# Designing a minibinder against a WH1 domain-containing protein

The target is a WH1 domain-containing protein from Lophotrochozoa.

Target sequence: RLWAELFEVQEEDGEICWSKLSDDVVPINITCVQNNPLAIFQITAYNRHVEKIFDVKLTQPGTRITQASECFVHWKDSKLDHEWGLNFTTPTDARRFRECC

Starting binder sequence: GLSRSERFELYVREFIARAARAIRAFLAGDEDAFATLLSLYSNAIRRIERVADEGDEEARRAERRVRRRFQRAVDFVNRRRRAQ

The predicted pose of the binder on its target:
Amino acid sequence: RLWAELFEVQEEDGEICWSKLSDDVVPINITCVQNNPLAIFQITAYNRHVEKIFDVKLTQPGTRITQASECFVHWKDSKLDHEWGLNFTTPTDARRFRECC
Amino acid sequence: GLSRSERFELYVREFIARAARAIRAFLAGDEDAFATLLSLYSNAIRRIERVADEGDEEARRAERRVRRRFQRAVDFVNRRRRAQ
Repeated sequence: RLWAELFEVQEEDGEICWSKLSDDVVPINITCVQNNPLAIFQITAYNRHVEKIFDVKLTQPGTRITQASECFVHWKDSKLDHEWGLNFTTPTDARRFRECC
Repeated sequence: GLSRSERFELYVREFIARAARAIRAFLAGDEDAFATLLSLYSNAIRRIERVADEGDEEARRAERRVRRRFQRAVDFVNRRRRAQ
């Protein structure tokens, strides 16, 4: 199981602004919901009240996942022009995320 | 006007200074400080890329300086959070 803090980008006046989506570190669920003709991974997370706080689809090949530090990965959804970020609790989890997707 | 090399140095130095302020805000309990650090990193990289020529090794060096400082800052924040 992977654990991370969740972030999204909001651009304001030509500046990149990251906003936190979770209050704390949460479990990350990754499900492959399609593997032909393209792989589509659904990434979800819930808070401790079992409310869904993250529900993002990631399509491969075609999505560049950037590991900006040992624990922080981010990628841009090419179709929605949204950018998402995950700050994992360990470097191993960040690498596992990149390998899974 | 500044040369391309002078712009890279300016962007790196500004990032380093602002990242240090974000870390102090984190230590003072600012819950938005980490997101601010992420924003500073992303904007610094974008500013370098907007000025970079194709195959620009000076730009790559500037980006590595930004990434190195960013990584140290993120690691610091993560270590402090795990200790809580």

Every structure and every effect on binding described here comes from computation rather than experiment.

## Helix 2 and the target's strands

The N43H variant shows much poorer predicted binding than the starting sequence, our initial working design. On binder helix 2, N43 packs against target I16 and hydrogen-bonds to its backbone. Histidine does neither and only grazes target E15, suggesting that its ring cannot replace the amide here.

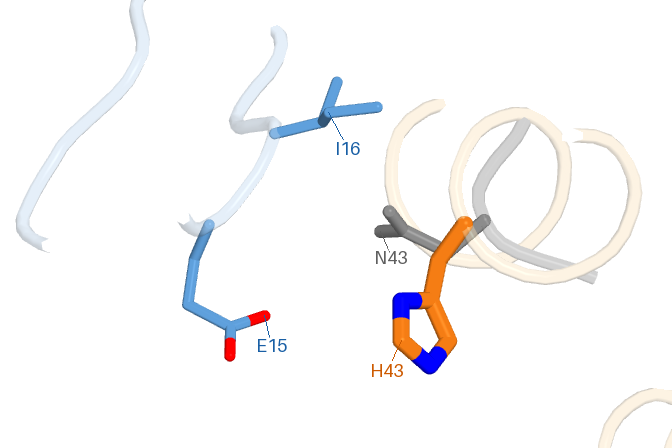
N43H beside target E15 and I16, with the old side chain gray, the new one orange and target residues blue. In every panel, a dashed line is a polar contact in that particular model; some don't hold up in repeat predictions, and the text doesn't count them.

The F34R change, on the same helix, is predicted to hurt binding badly. F34 rests against target F7 and N87. Arginine keeps F7 and forms a salt bridge with target E5, but leaves N87 and approaches the positive target K20. Repulsion and the loss of aromatic packing probably outweigh the new charge pair.

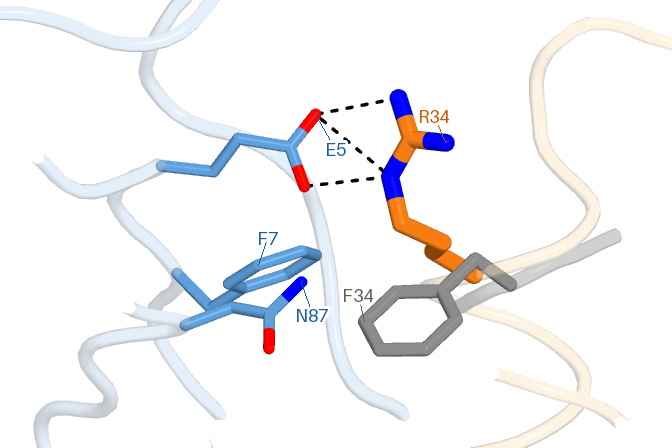
F34R with target E5, F7 and N87.

In the model, N43K looks like a worse binder than the working design. Lysine still packs against target I16 and pairs with target E15, but this salt bridge apparently cannot make up for the lost backbone hydrogen bond.

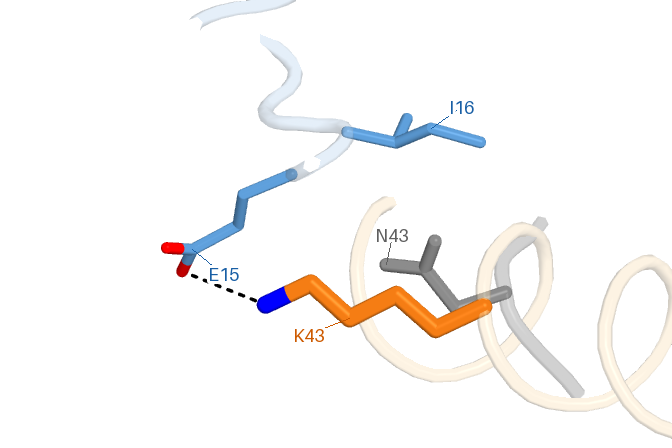
N43K with target E15 and I16.

The A35Y variant shows poorer computed binding. The small A35, also on helix 2, only brushes target F7 and W18. Tyrosine packs against target F7 and K20 and hydrogen-bonds to K20, while binder F70 loses touch with target S69. Despite its added contacts, the ring may be too bulky.

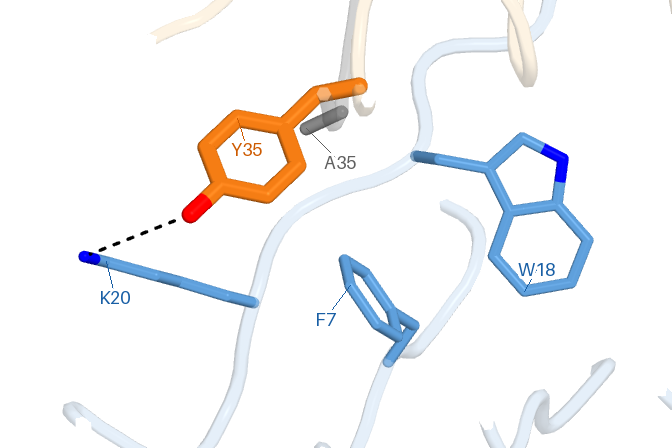
A35Y with target F7, W18 and K20.

The A35F change is expected to hurt binding severely. Phenylalanine packs only against target F7, and binder Y41, F70 and R82 lose contacts with target A68, S69 and T89, respectively. These scattered losses suggest that a large ring at position 35 shifts how the binder sits.

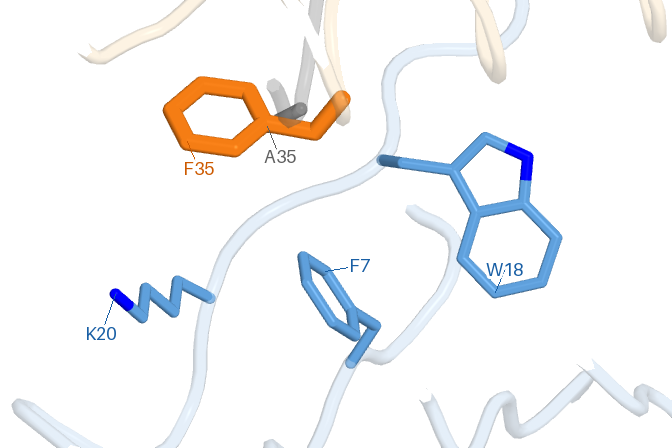
A35F with target F7, W18 and K20.

N43S is modelled as a far worse binder than the working design. Serine can form hydrogen bonds, but it is shorter than asparagine and scarcely reaches target I16. Polarity without the necessary reach seems insufficient.

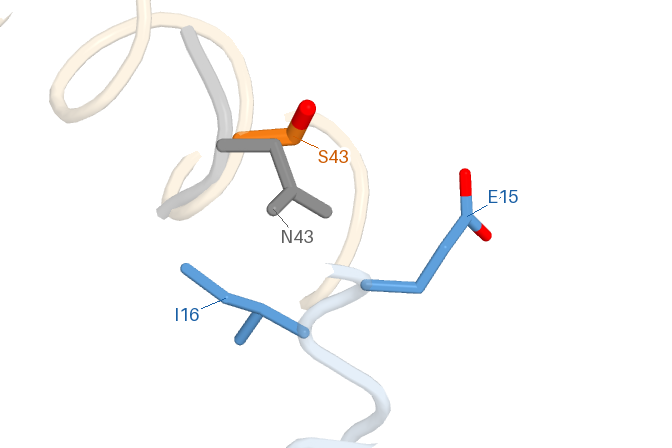
N43S with target E15 and I16.

## The aromatic patch and the interface rim

The L38Y variant shows much poorer predicted binding. L38, on helix 2, nestles against an aromatic patch formed by target F7, W18 and F72. Tyrosine keeps all three contacts and hydrogen-bonds to target N87, while the binder backbone gains a bond to W18. However, binder N78 loses its own bond to N87. The larger, more polar side chain may crowd a site that leucine already fills.

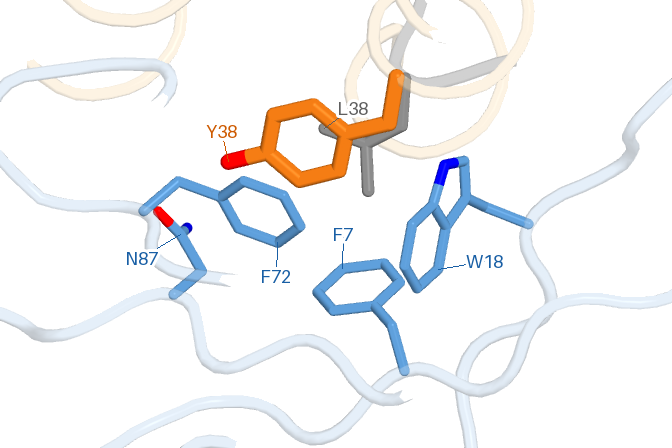
L38Y with target F7, W18, F72 and N87.

The R82K change, on binder helix 3, is roughly neutral for computed binding and is not kept. Arginine hydrogen-bonds to the backbone of target loop residue T89, whereas lysine keeps the positive charge but hardly meets T89. This peripheral bond appears to contribute little.

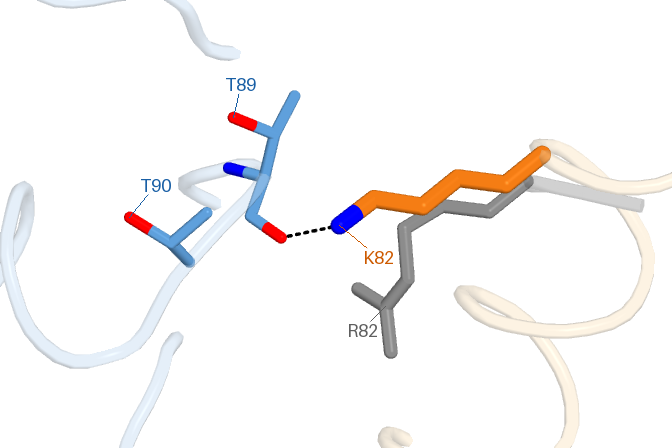
R82K with target T89 and T90.

L38N looks like a far worse binder in the prediction. The model cannot place this variant on the target with confidence, so its contacts are unknown. A polar amide is plausibly a poor substitute for leucine against target F7, W18 and F72.

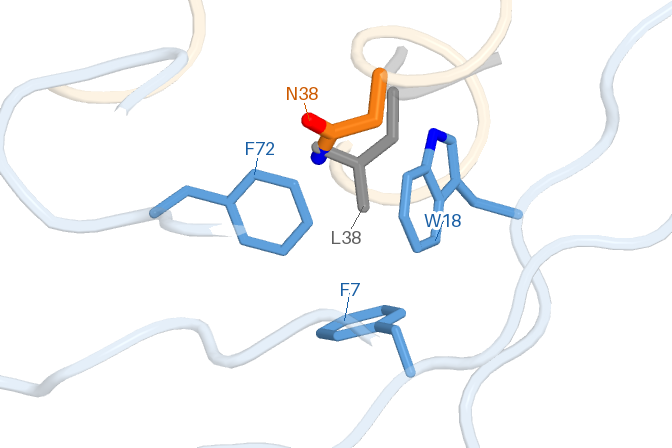
L38N with target F7, W18 and F72.

## Helix 2 along target residues 14 to 18

The N43A variant shows poorer modelled binding. A methyl group cannot bond to the backbone of target I16 and makes only slight contact with that residue. The contacts do not explain why alanine costs less than serine.

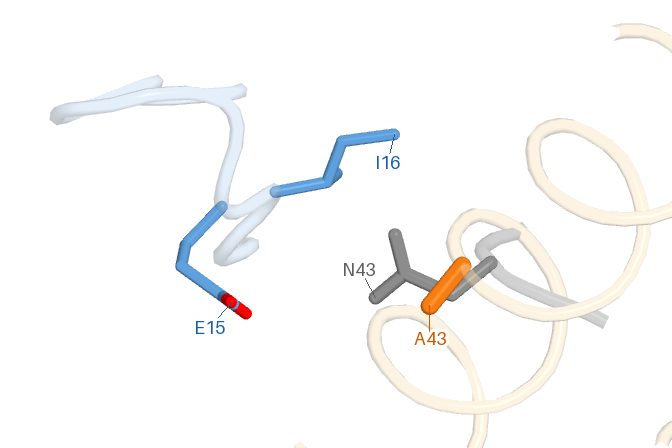
N43A with target E15 and I16.

The A35T change is predicted to help binding. Threonine turns alanine's glancing contact with target W18 into real packing. Elsewhere, binder F34 gains target F72 and binder D75 bonds to the backbone of target E70, while binder F70 leaves target S69. Those shifts also occur with A35F, so the likelier benefit is a compact, branched side chain that reaches W18 without a ring's bulk. A35T enters the working design.

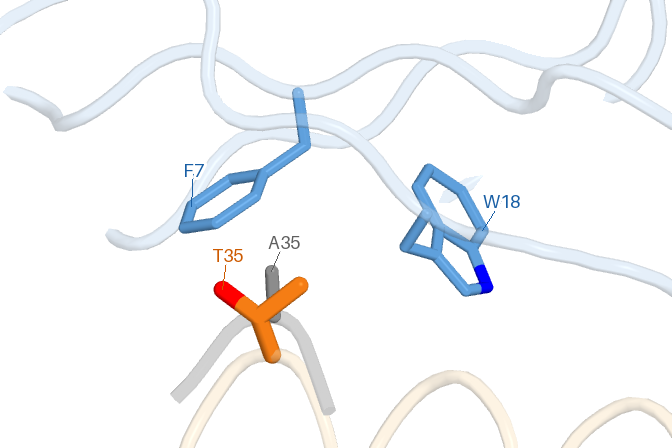
A35T with target F7 and W18.

N43E is computed to be a worse binder than the updated working design. Glutamate only skims target G14 and I16, and the backbone hydrogen bond disappears, as do polar contacts from binder D75 and R79 to target E70. Unlike asparagine, a charged glutamate has no side-chain hydrogen to donate, which may matter here.

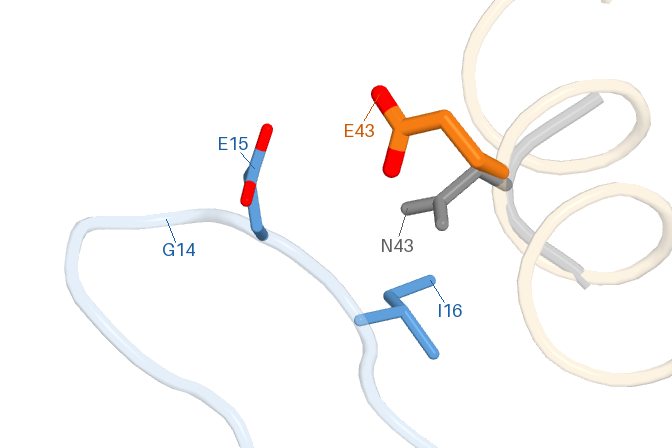
N43E with target G14, E15 and I16.

The N43M variant shows poorer predicted binding. Methionine packs against both target E15 and I16, but it too gives up the bond to the I16 backbone. That loss is common to every replacement tried here and is the simplest explanation for asparagine's advantage.

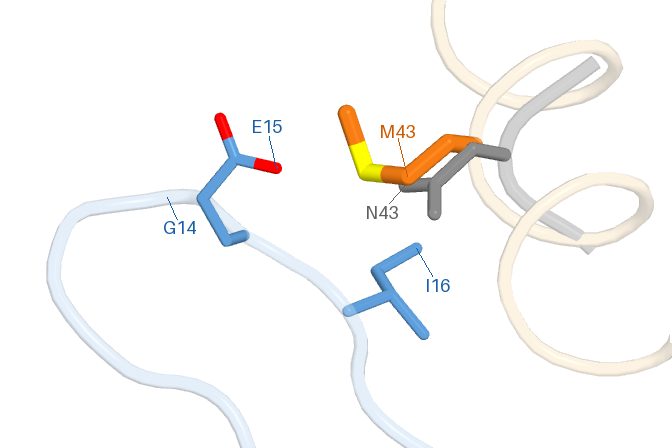
N43M with target G14, E15 and I16.

## The target's 68–70 loop and W18 strand

The Q71A change helps binding, according to the model. On helix 3, both glutamine and alanine pack against target S69, so the differences lie elsewhere. Binder Y41 gains a hydrogen bond to target H74, binder T35 reaches target F7, and the backbone of binder L38 bonds to target W18. Meanwhile, binder F34 leaves target F72, and binder D75 and R79 lose polar contacts with target E70. The shorter side chain may let the helices settle more favorably. Q71A joins A35T in the working design.

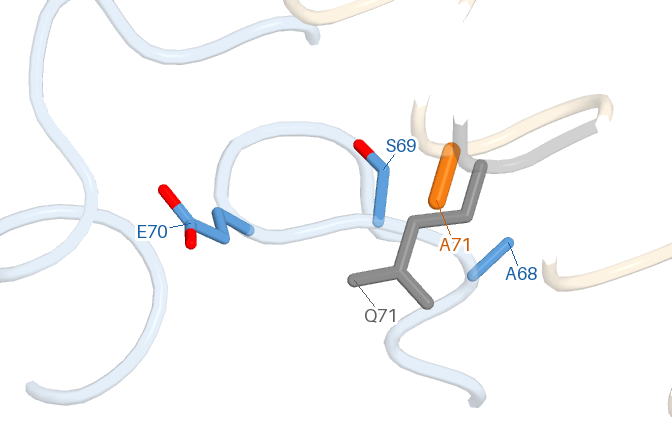
Q71A with target A68, S69 and E70.

S39T is predicted to be a worse binder than this double mutant. Both serine and threonine hydrogen-bond from helix 2 to the backbone of target W18, so the contacts do not account for the decline. The extra methyl group may be awkward so close to the strand.

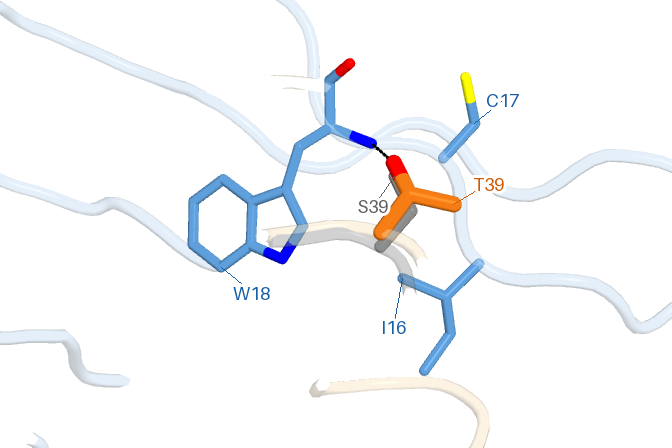
S39T with target I16, C17 and W18.

The V74T variant shows poorer computed binding. V74 packs from helix 3 against target S69, while the similarly shaped threonine hardly touches it. Binder F34 regains target F72, but binder T35, Y41 and F70 lose packing against target F7, H74 and F72, respectively. Exchanging a methyl for a hydroxyl seems to loosen the fit.

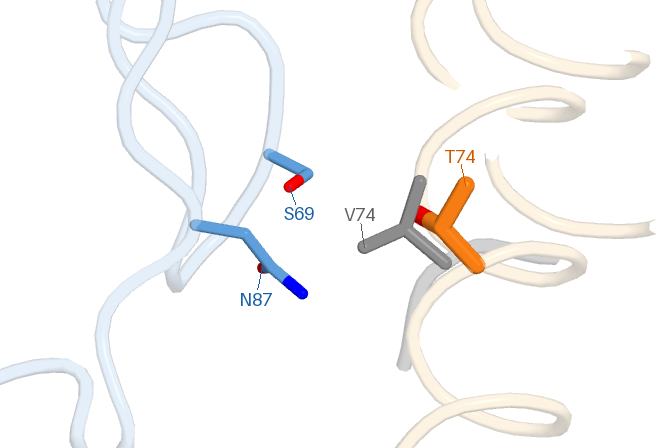
V74T with target S69 and N87.

## What the target asks of a binder

The best design is A35T/Q71A. It has a confidently modelled interface and far better predicted binding than the starting sequence.

Final binder sequence: GLSRSERFELYVREFIARAARAIRAFLAGDEDAFTTLLSLYSNAIRRIERVADEGDEEARRAERRVRRRFARAVDFVNRRRRAQ

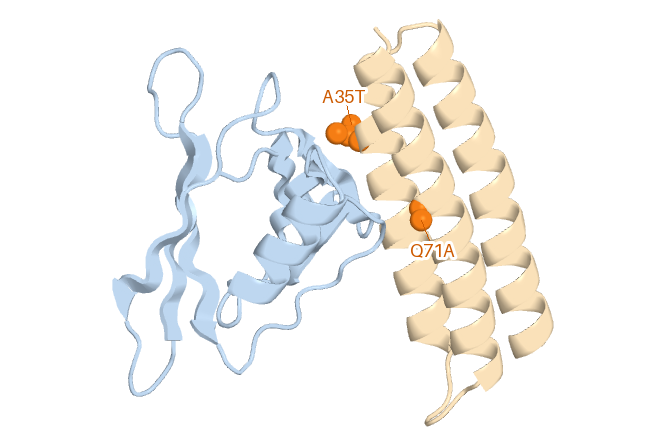
The final complex, with the target pale blue, the binder pale orange and the side chains of A35T and Q71A as orange spheres.

The predictions favor a closely fitted helix 2. Against the target's aromatic patch of F7, W18 and F72, they prefer phenylalanine at binder position 34, a compact threonine at 35 and leucine at 38. Along the neighboring stretch of target backbone, they favor serine at binder position 39 and asparagine at 43, bonding to W18 and I16. Binder Y41, S42 and R46 also make hydrogen bonds or a salt bridge, but their importance is untested.

On helix 3, the predictions favor small, nonpolar side chains facing target S69: alanine at binder position 71 and valine at 74. Binder position 82 accepts arginine or lysine.

The modelled results argue against arginine at binder position 34, aromatic rings at 35, tyrosine or asparagine at 38, and threonine at 39 or 74. They also discourage trading the backbone hydrogen bond of binder N43 for a salt bridge or extra packing. On this surface, side-chain size and placement appear to matter more than simply adding contacts.